Substitutions in a nanobody designed against S100-A10

The target was protein S100-A10: MPSQMEHAMETMMFTFHKFAGDKGYLTKEDLRVLTEKEFPGFLENQKDPLAVDKIMKDLDQCRDGKVGFQSFFSLIAGLTIACNDCFVVHMKQKGKK

The starting nanobody was: QVQLVESGGGLVQAGGSLRLSCAASGITSIIIEEGWYRQAPGKERELVAGILSIGGSTYYADSVKGRFTISRDNAKNTVYLQMNSLKPEDTAVYYCAARSLLGREYNYWGQGTQVTVSS

The site was mostly helical. The target offered nonpolar surface at Phe39, Phe42, Ala51, Ile55 and Leu59, and along a stretch from Leu75 to Val89, with polar groups such as Asn45, Gln46, Lys57, Asp58 and Asp85 among them. The nanobody met it with all three CDR loops, while framework residues reached Asn45, Lys47 and Gln93. Numbering runs sequentially along each chain, without an antibody scheme.

All structures and effects on binding were computed, with each mutant judged by its predicted interface, and none was measured. Each was compared with the parent sequence, meaning the best design up to that point. Substituted residues always belong to the nanobody.

The first substitution was Ile30 to Leu in CDR1. The isoleucine lay against the target's Gln46, Ala51 and Ile55, with its backbone hydrogen-bonded to Asp58. The mutant ranked worse and was dropped. Leucine traded Gln46 for Phe42, while the nanobody's Ile32 and Ser53 lost Phe42 and Ser53 lost its backbone bond to Asn45. Moving the side-chain branch outward probably disturbed the fit of the loop.

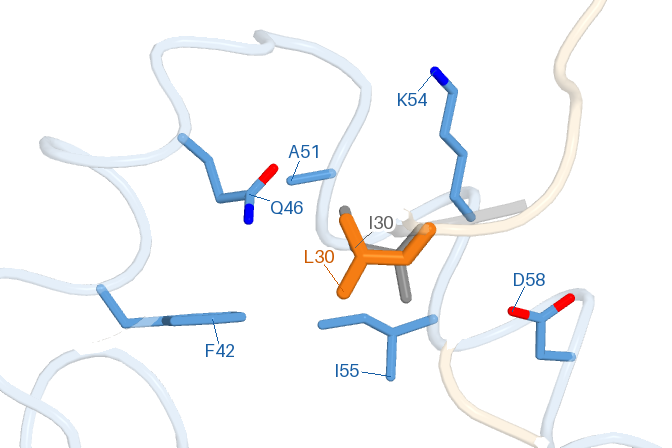
Ile30 to Leu near the target's Phe42, Gln46, Ala51 and Ile55, with the old side chain gray, the new one orange and target residues blue. The close-ups each come from a single predicted structure, whose polar contacts are dashed; only those that persist from model to model count as bonds in the text.

Leu101 to Met changed a CDR3 residue that rested on the target's Leu59, Leu75 and Gly78. This was predicted to be very harmful, and no reliable complex emerged. Both side chains are hydrophobic, so the patch may need leucine's compact, branched shape.

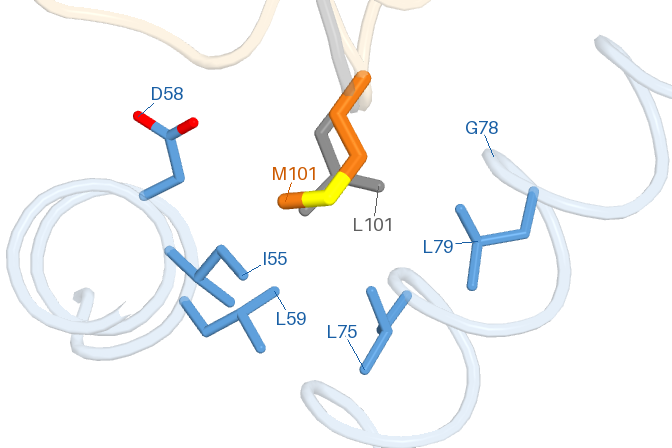
Leu101 to Met beside the target's Leu59, Leu75 and Gly78.

In CDR2, Ser53 to Met replaced a residue that touched the target's Phe42 and hydrogen-bonded to Gln46 and, through its backbone, to Asn45. The mutant ranked better and became the parent sequence. Methionine gave up the Gln46 bond but lay against both Gln46 and Phe42, keeping the bond to Asn45. A longer nonpolar side chain plausibly covered this surface better.

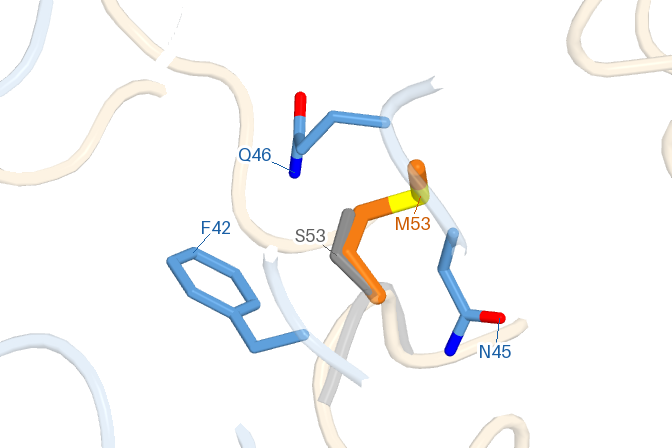
Ser53 to Met with the target's Phe42, Asn45 and Gln46.

Glu33 to Arg reversed a CDR1 charge that sat against the target's Ala82 and close to the like charge of Asp85. It ranked far worse, with no dependable placement of the nanobody. The apparent repulsion was a poor guide. Asp85 already had a partner in the nanobody's Arg99, and a larger residue may not have fitted beside that pair.

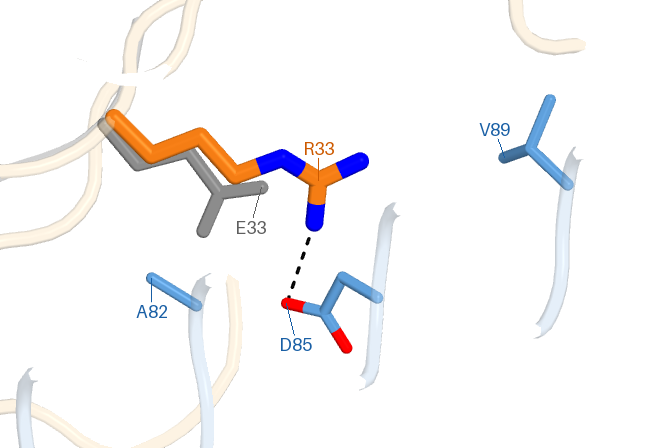
Glu33 to Arg near the target's Ala82, Asp85 and Val89.

Glu33 to Tyr was then combined with Leu102 to Arg, in CDR3, where the leucine leaned on the target's Asp58. The pair was predicted to be severely harmful and left the binding mode unresolved. Crowding at position 33 would again fit, but either substitution could have been responsible.

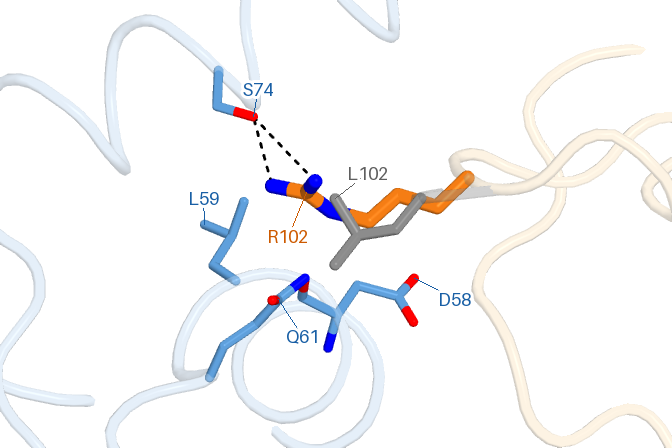
Leu102 to Arg near the target's Asp58, Leu59 and Gln61.

The next mutant carried Ser29 to Leu, Ile30 to Leu and Met53 to Ile. Ser29 had hydrogen-bonded to the target's Asp58, Ile30 had lain among Gln46, Ala51, Lys54 and Ile55, and Met53 had covered Phe42 and Gln46. It ranked much worse, and no trustworthy complex was found. Leucine cannot make serine's side-chain bond, and Leu30 had already done poorly alone, though the effects could not be separated.

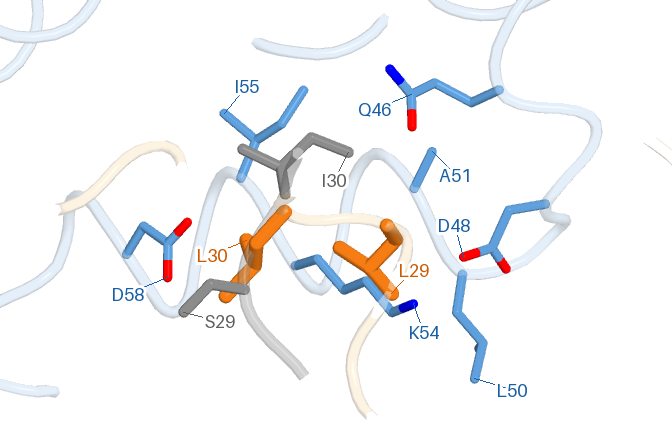
Ser29 to Leu and Ile30 to Leu, laid onto the parent's pose near the target's Ala51, Lys54, Ile55 and Asp58.

Ile54 to Tyr enlarged a CDR2 residue whose partner was the target's Phe39. The substitution was predicted to be helpful and was carried forward. Tyrosine reached both Phe39 and Phe42. The nanobody's Ile32 and Met53 loosened their hold on Phe42, and Ile31 lost a backbone bond to Gln46, but engaging both aromatic rings apparently outweighed this.

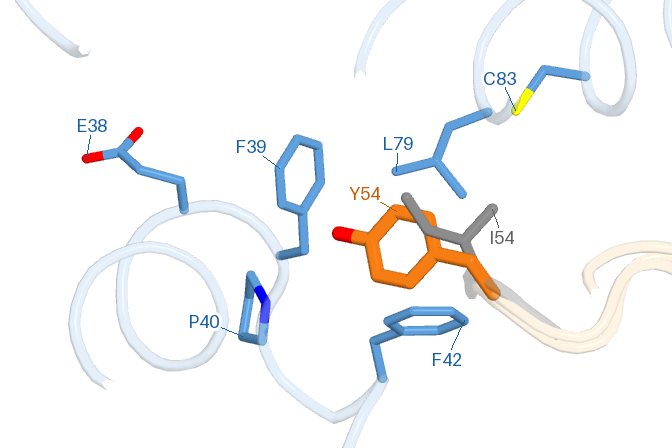
Ile54 to Tyr beside the target's Phe39 and Phe42.

Leu52 to Ile came together with Gly55 to Trp, both in CDR2. Leu52 sat on the target's Ala82, Cys83 and Cys86, while Gly55 had no steady partner. This mutant ranked far worse. Isoleucine kept the same neighbours, tryptophan reached Cys83, and backbone bonds formed from Ile31 to the target's Gln46 and from Tyr54 to Asn45. However, Ile32 lost the target's Leu79 and Thr58 lost its backbone bond to His90. These mixed changes did not readily explain so large a drop.

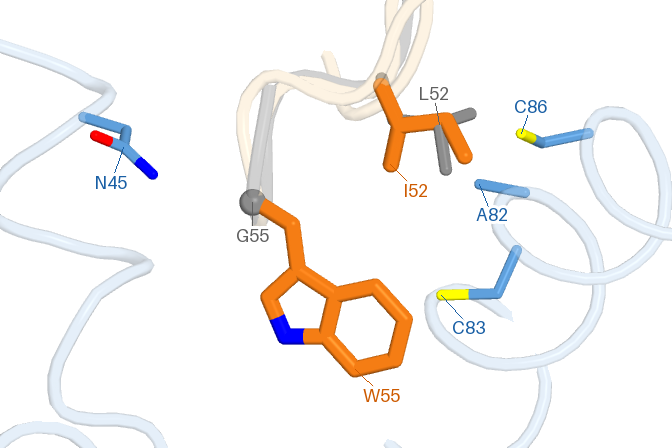
Leu52 to Ile and Gly55 to Trp near the target's Ala82, Cys83 and Cys86.

Tyr59 to Arg replaced a CDR2 ring lying across the target's Asp85, Cys86 and Val89. The predicted harm was large, and the nanobody could not be placed with confidence. A positive charge near Asp85 seemingly could not make up for the broad face that tyrosine offered Cys86 and Val89.

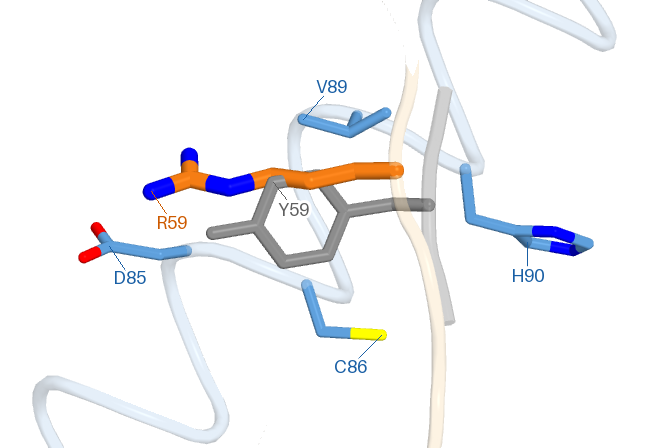
Tyr59 to Arg with the target's Asp85, Cys86 and Val89.

Met53 to Val shortened a side chain that by now only grazed the target's Phe42 and Gln46. The mutant ranked worse, so methionine stayed. Valine touched Gln46 and made the backbone bond to Asn45, but missed Phe42, and the nanobody's Ile32 lost Leu79. As with the original serine, a short side chain seemed to suit this position less well.

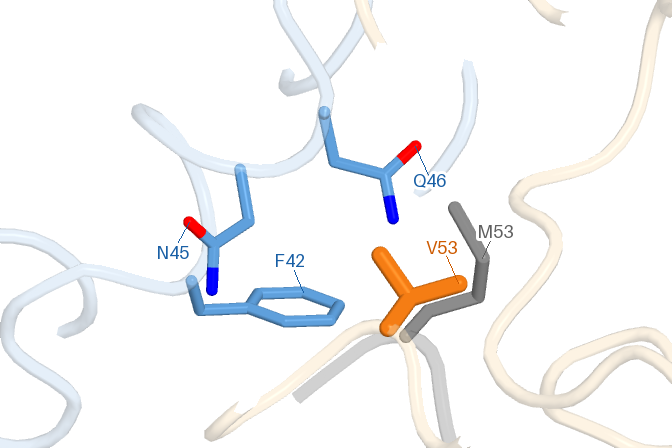
Met53 to Val near the target's Phe42, Asn45 and Gln46.

Gly55 to Trp was also made alone, putting a large ring where there had been no lasting contact. It was predicted to be harmful, though less so than when paired with Ile52. Tryptophan again met the target's Cys83, and the nanobody's Tyr54 gained a backbone bond to Asn45. These gains did not account for the result; perhaps the loop was strained in this setting.

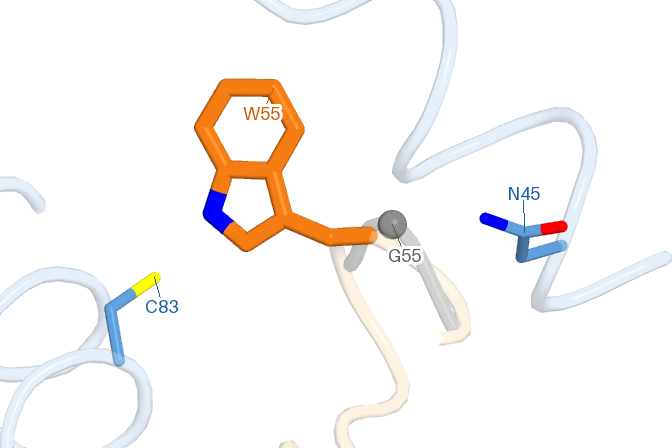
Gly55 to Trp with the target's Asn45 and Cys83.

Another mutant combined Ile30 to Leu, Tyr54 to Ile and Tyr106 to Leu. Ile30 held its place by the target's Gln46, Ala51, Ile55 and Asp58, Tyr54 spanned Phe39 and Phe42, and Tyr106 in CDR3 had no regular partner. It ranked worse. Leu30 added Phe42 but lost the backbone bond to Asp58, Ile54 touched both rings, and Leu106 stayed clear of the target. Contacts shifted elsewhere too, with Thr28 losing the target's Lys57 and Leu101 exchanging Leu59 for Ile55. The result agreed with the earlier preferences for Ile30 and Tyr54 without isolating either.

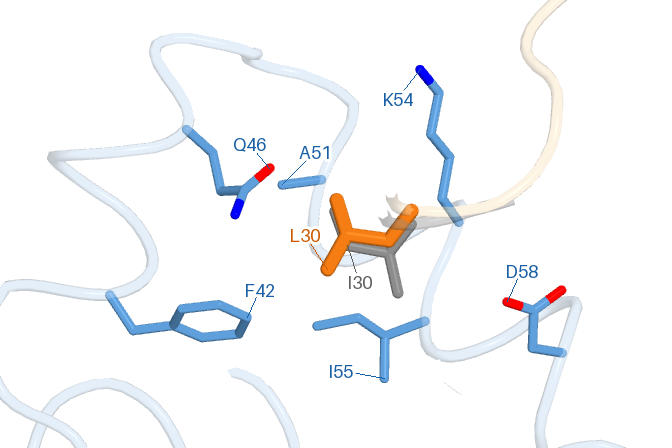
Ile30 to Leu among the target's Phe42, Gln46, Ala51, Ile55 and Asp58.

Thr28 to Glu altered a CDR1 residue hydrogen-bonded to the target's Lys57. It was predicted to be harmless but no improvement, and threonine was retained. Glutamate formed a salt bridge with the same lysine, and the cost of stripping water from the charges may have cancelled any advantage.

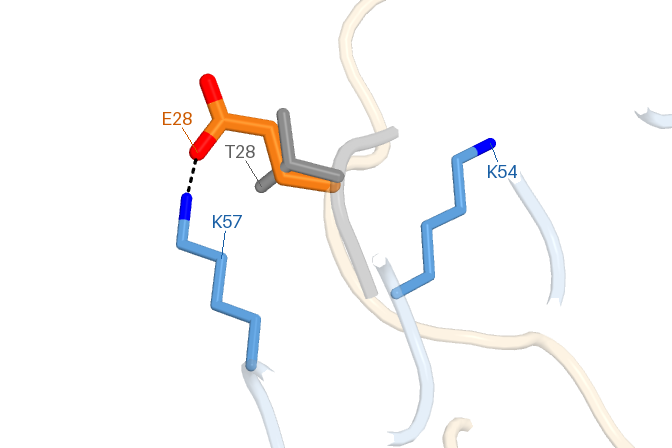
Thr28 to Glu near the target's Lys54 and Lys57.

Ser29 to Leu, Ile31 to Thr and Glu33 to Tyr were made together in CDR1. Ser29 bonded to the target's Asp58, Ile31 just brushed Gln46, and Glu33 lay by Ala82 and Asp85. The mutant ranked far worse and gave no credible complex. Leu29 and Tyr33 had each appeared in an earlier mutant that fared as badly, which cast suspicion on both and left Thr31 unjudged.

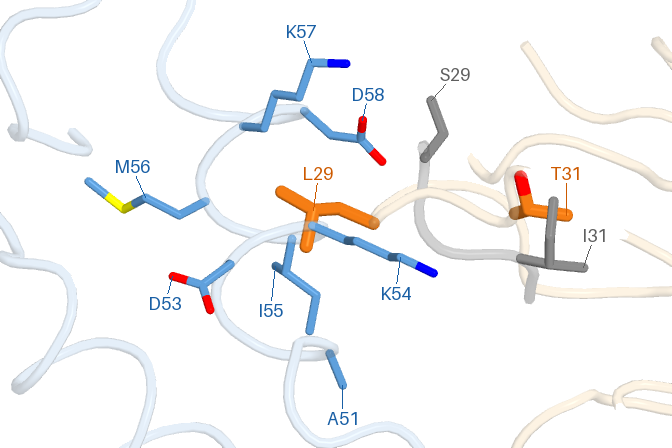
Ser29 to Leu and Ile31 to Thr, laid onto the parent's pose near the target's Lys54, Ile55 and Asp58.

Tyr54 to Leu was joined with Gly55 to Trp and Tyr106 to Phe. Of the old residues, only Tyr54 had steady partners, the target's Phe39 and Phe42. The combination ranked better and became the parent sequence. Leu54 touched both rings and Cys83, Trp55 also met Cys83, and Phe106 skimmed Asp85. The nanobody's Ile32 and Met53 regained Phe42, and Ile31 recovered its backbone bond to Gln46. Since tryptophan had been unfavourable beside Tyr54, a smaller neighbour may have made room for it, although Phe106 could also have contributed.

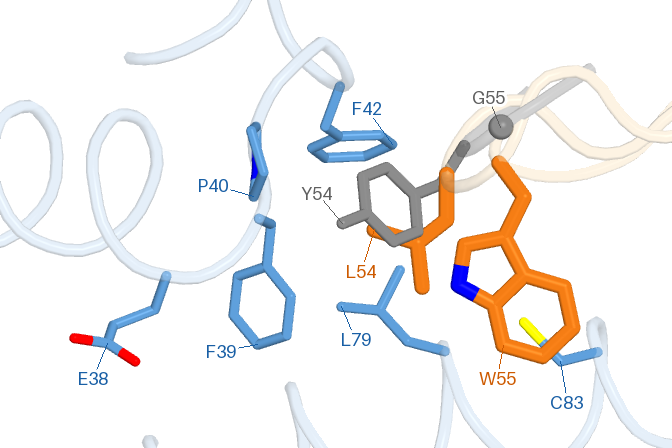
Tyr54 to Leu and Gly55 to Trp by the target's Phe39, Phe42 and Cys83.

Leu54 to Arg put a charge where leucine had nestled among the target's Phe39, Phe42 and Cys83. This was predicted to be strongly harmful, and the binding mode became uncertain. Isoleucine, tyrosine and leucine had all been accommodated, so burying a charge in this hydrophobic patch was the likely trouble.

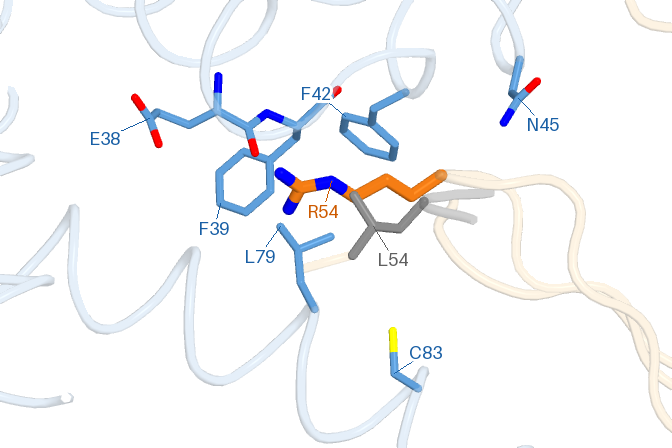
Leu54 to Arg, laid onto the parent's pose near the target's Phe39, Phe42 and Cys83.

Ile32 to Thr in CDR1 was paired with Leu52 to Ile. Ile32 contacted the target's Phe42, Gly78, Leu79 and Ala82, and Leu52 contacted Ala82, Cys83 and Cys86. The mutant ranked better, and both substitutions were kept. Thr32 retained only Phe42, while Ile52 preserved leucine's partners. The nanobody's Ile30 gained Phe42, and framework Lys65 settled against Gln93. The smaller threonine may have let the loops seat more comfortably, but neither substitution was tested alone.

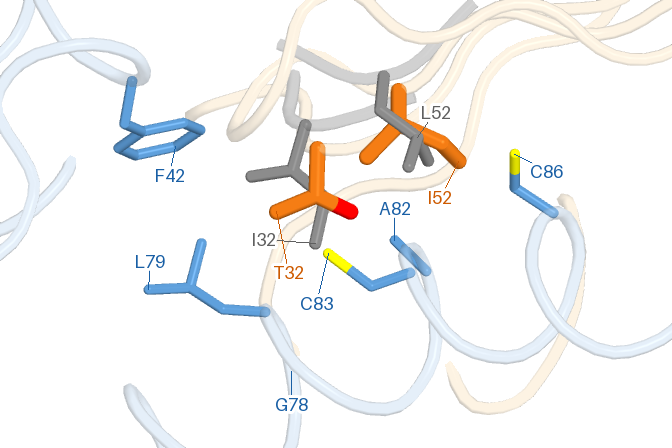
Ile32 to Thr and Leu52 to Ile near the target's Phe42, Leu79, Ala82 and Cys86.

Ser29 to Asp, Leu54 to Asn and Arg99 to Phe changed a residue in each loop. The originals supplied the hydrogen bond to the target's Asp58, the contact with Phe39, Phe42 and Cys83, and the salt bridge with Asp85, respectively. The mutant ranked far worse, with no convincing complex. Each change was a plausible cause, since they set acid beside acid, put a polar amide on a hydrophobic patch and removed a charge pair.

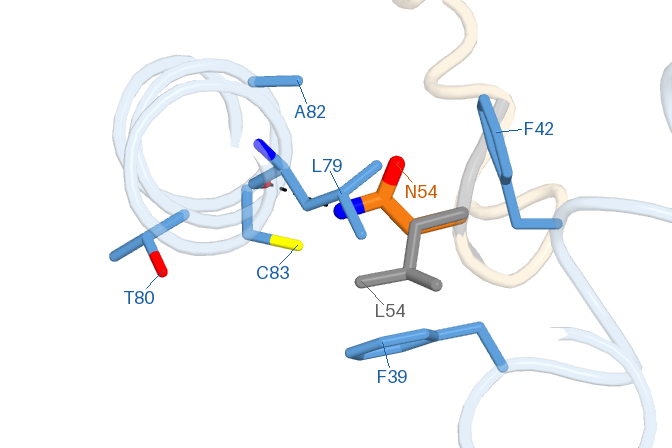
Leu54 to Asn near the target's Phe39, Phe42 and Cys83.

The best design overall carried Ile32 to Thr, Leu52 to Ile, Ser53 to Met, Ile54 to Leu, Gly55 to Trp and Tyr106 to Phe. It ranked far better than the start and had a confidently predicted interface.

Its sequence was: QVQLVESGGGLVQAGGSLRLSCAASGITSIITEEGWYRQAPGKERELVAGIIMLWGSTYYADSVKGRFTISRDNAKNTVYLQMNSLKPEDTAVYYCAARSLLGREFNYWGQGTQVTVSS

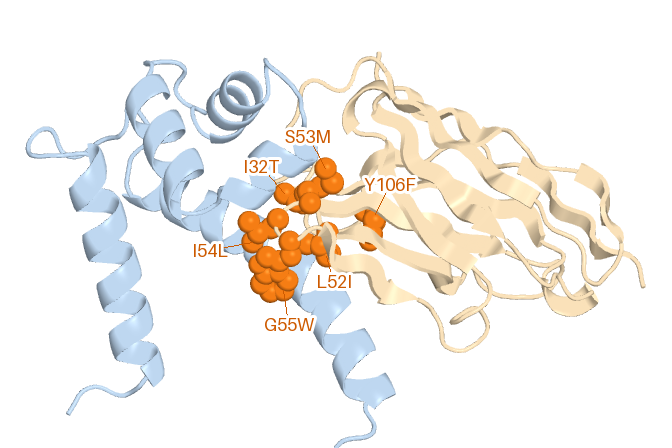
The final complex, with the target pale blue, the nanobody pale orange and side chains that differ from the start shown as orange spheres.

The predictions favoured well-fitted hydrophobic side chains over the target's Phe39, Phe42 and Cys83. In the nanobody, that meant a long, flexible methionine at 53 and an uncharged, largely nonpolar residue at 54. Trp55 appeared in an improved design only alongside Leu54 and Phe106, and Thr32 and Ile52 were supported only as a pair. Elsewhere the predictions favoured Ile30 against the target's Ala51 and Ile55, Leu101 against Leu59 and Leu75, and the ring of Tyr59 across Cys86 and Val89. Even conservative swaps at 30 and 101 were predicted to be harmful.

Among the polar contacts, the best design kept Ser29 on the target's Asp58 and Arg99 on Asp85, though neither was changed alone, along with hydrogen bonds to Asn45, Gln46, Lys54, His90 and Gln93. Position 28 accepted threonine or glutamate. The predictions argued against arginine at 54 or 59, and against a larger residue in place of Glu33, even where a nearby target acid made a positive charge look attractive.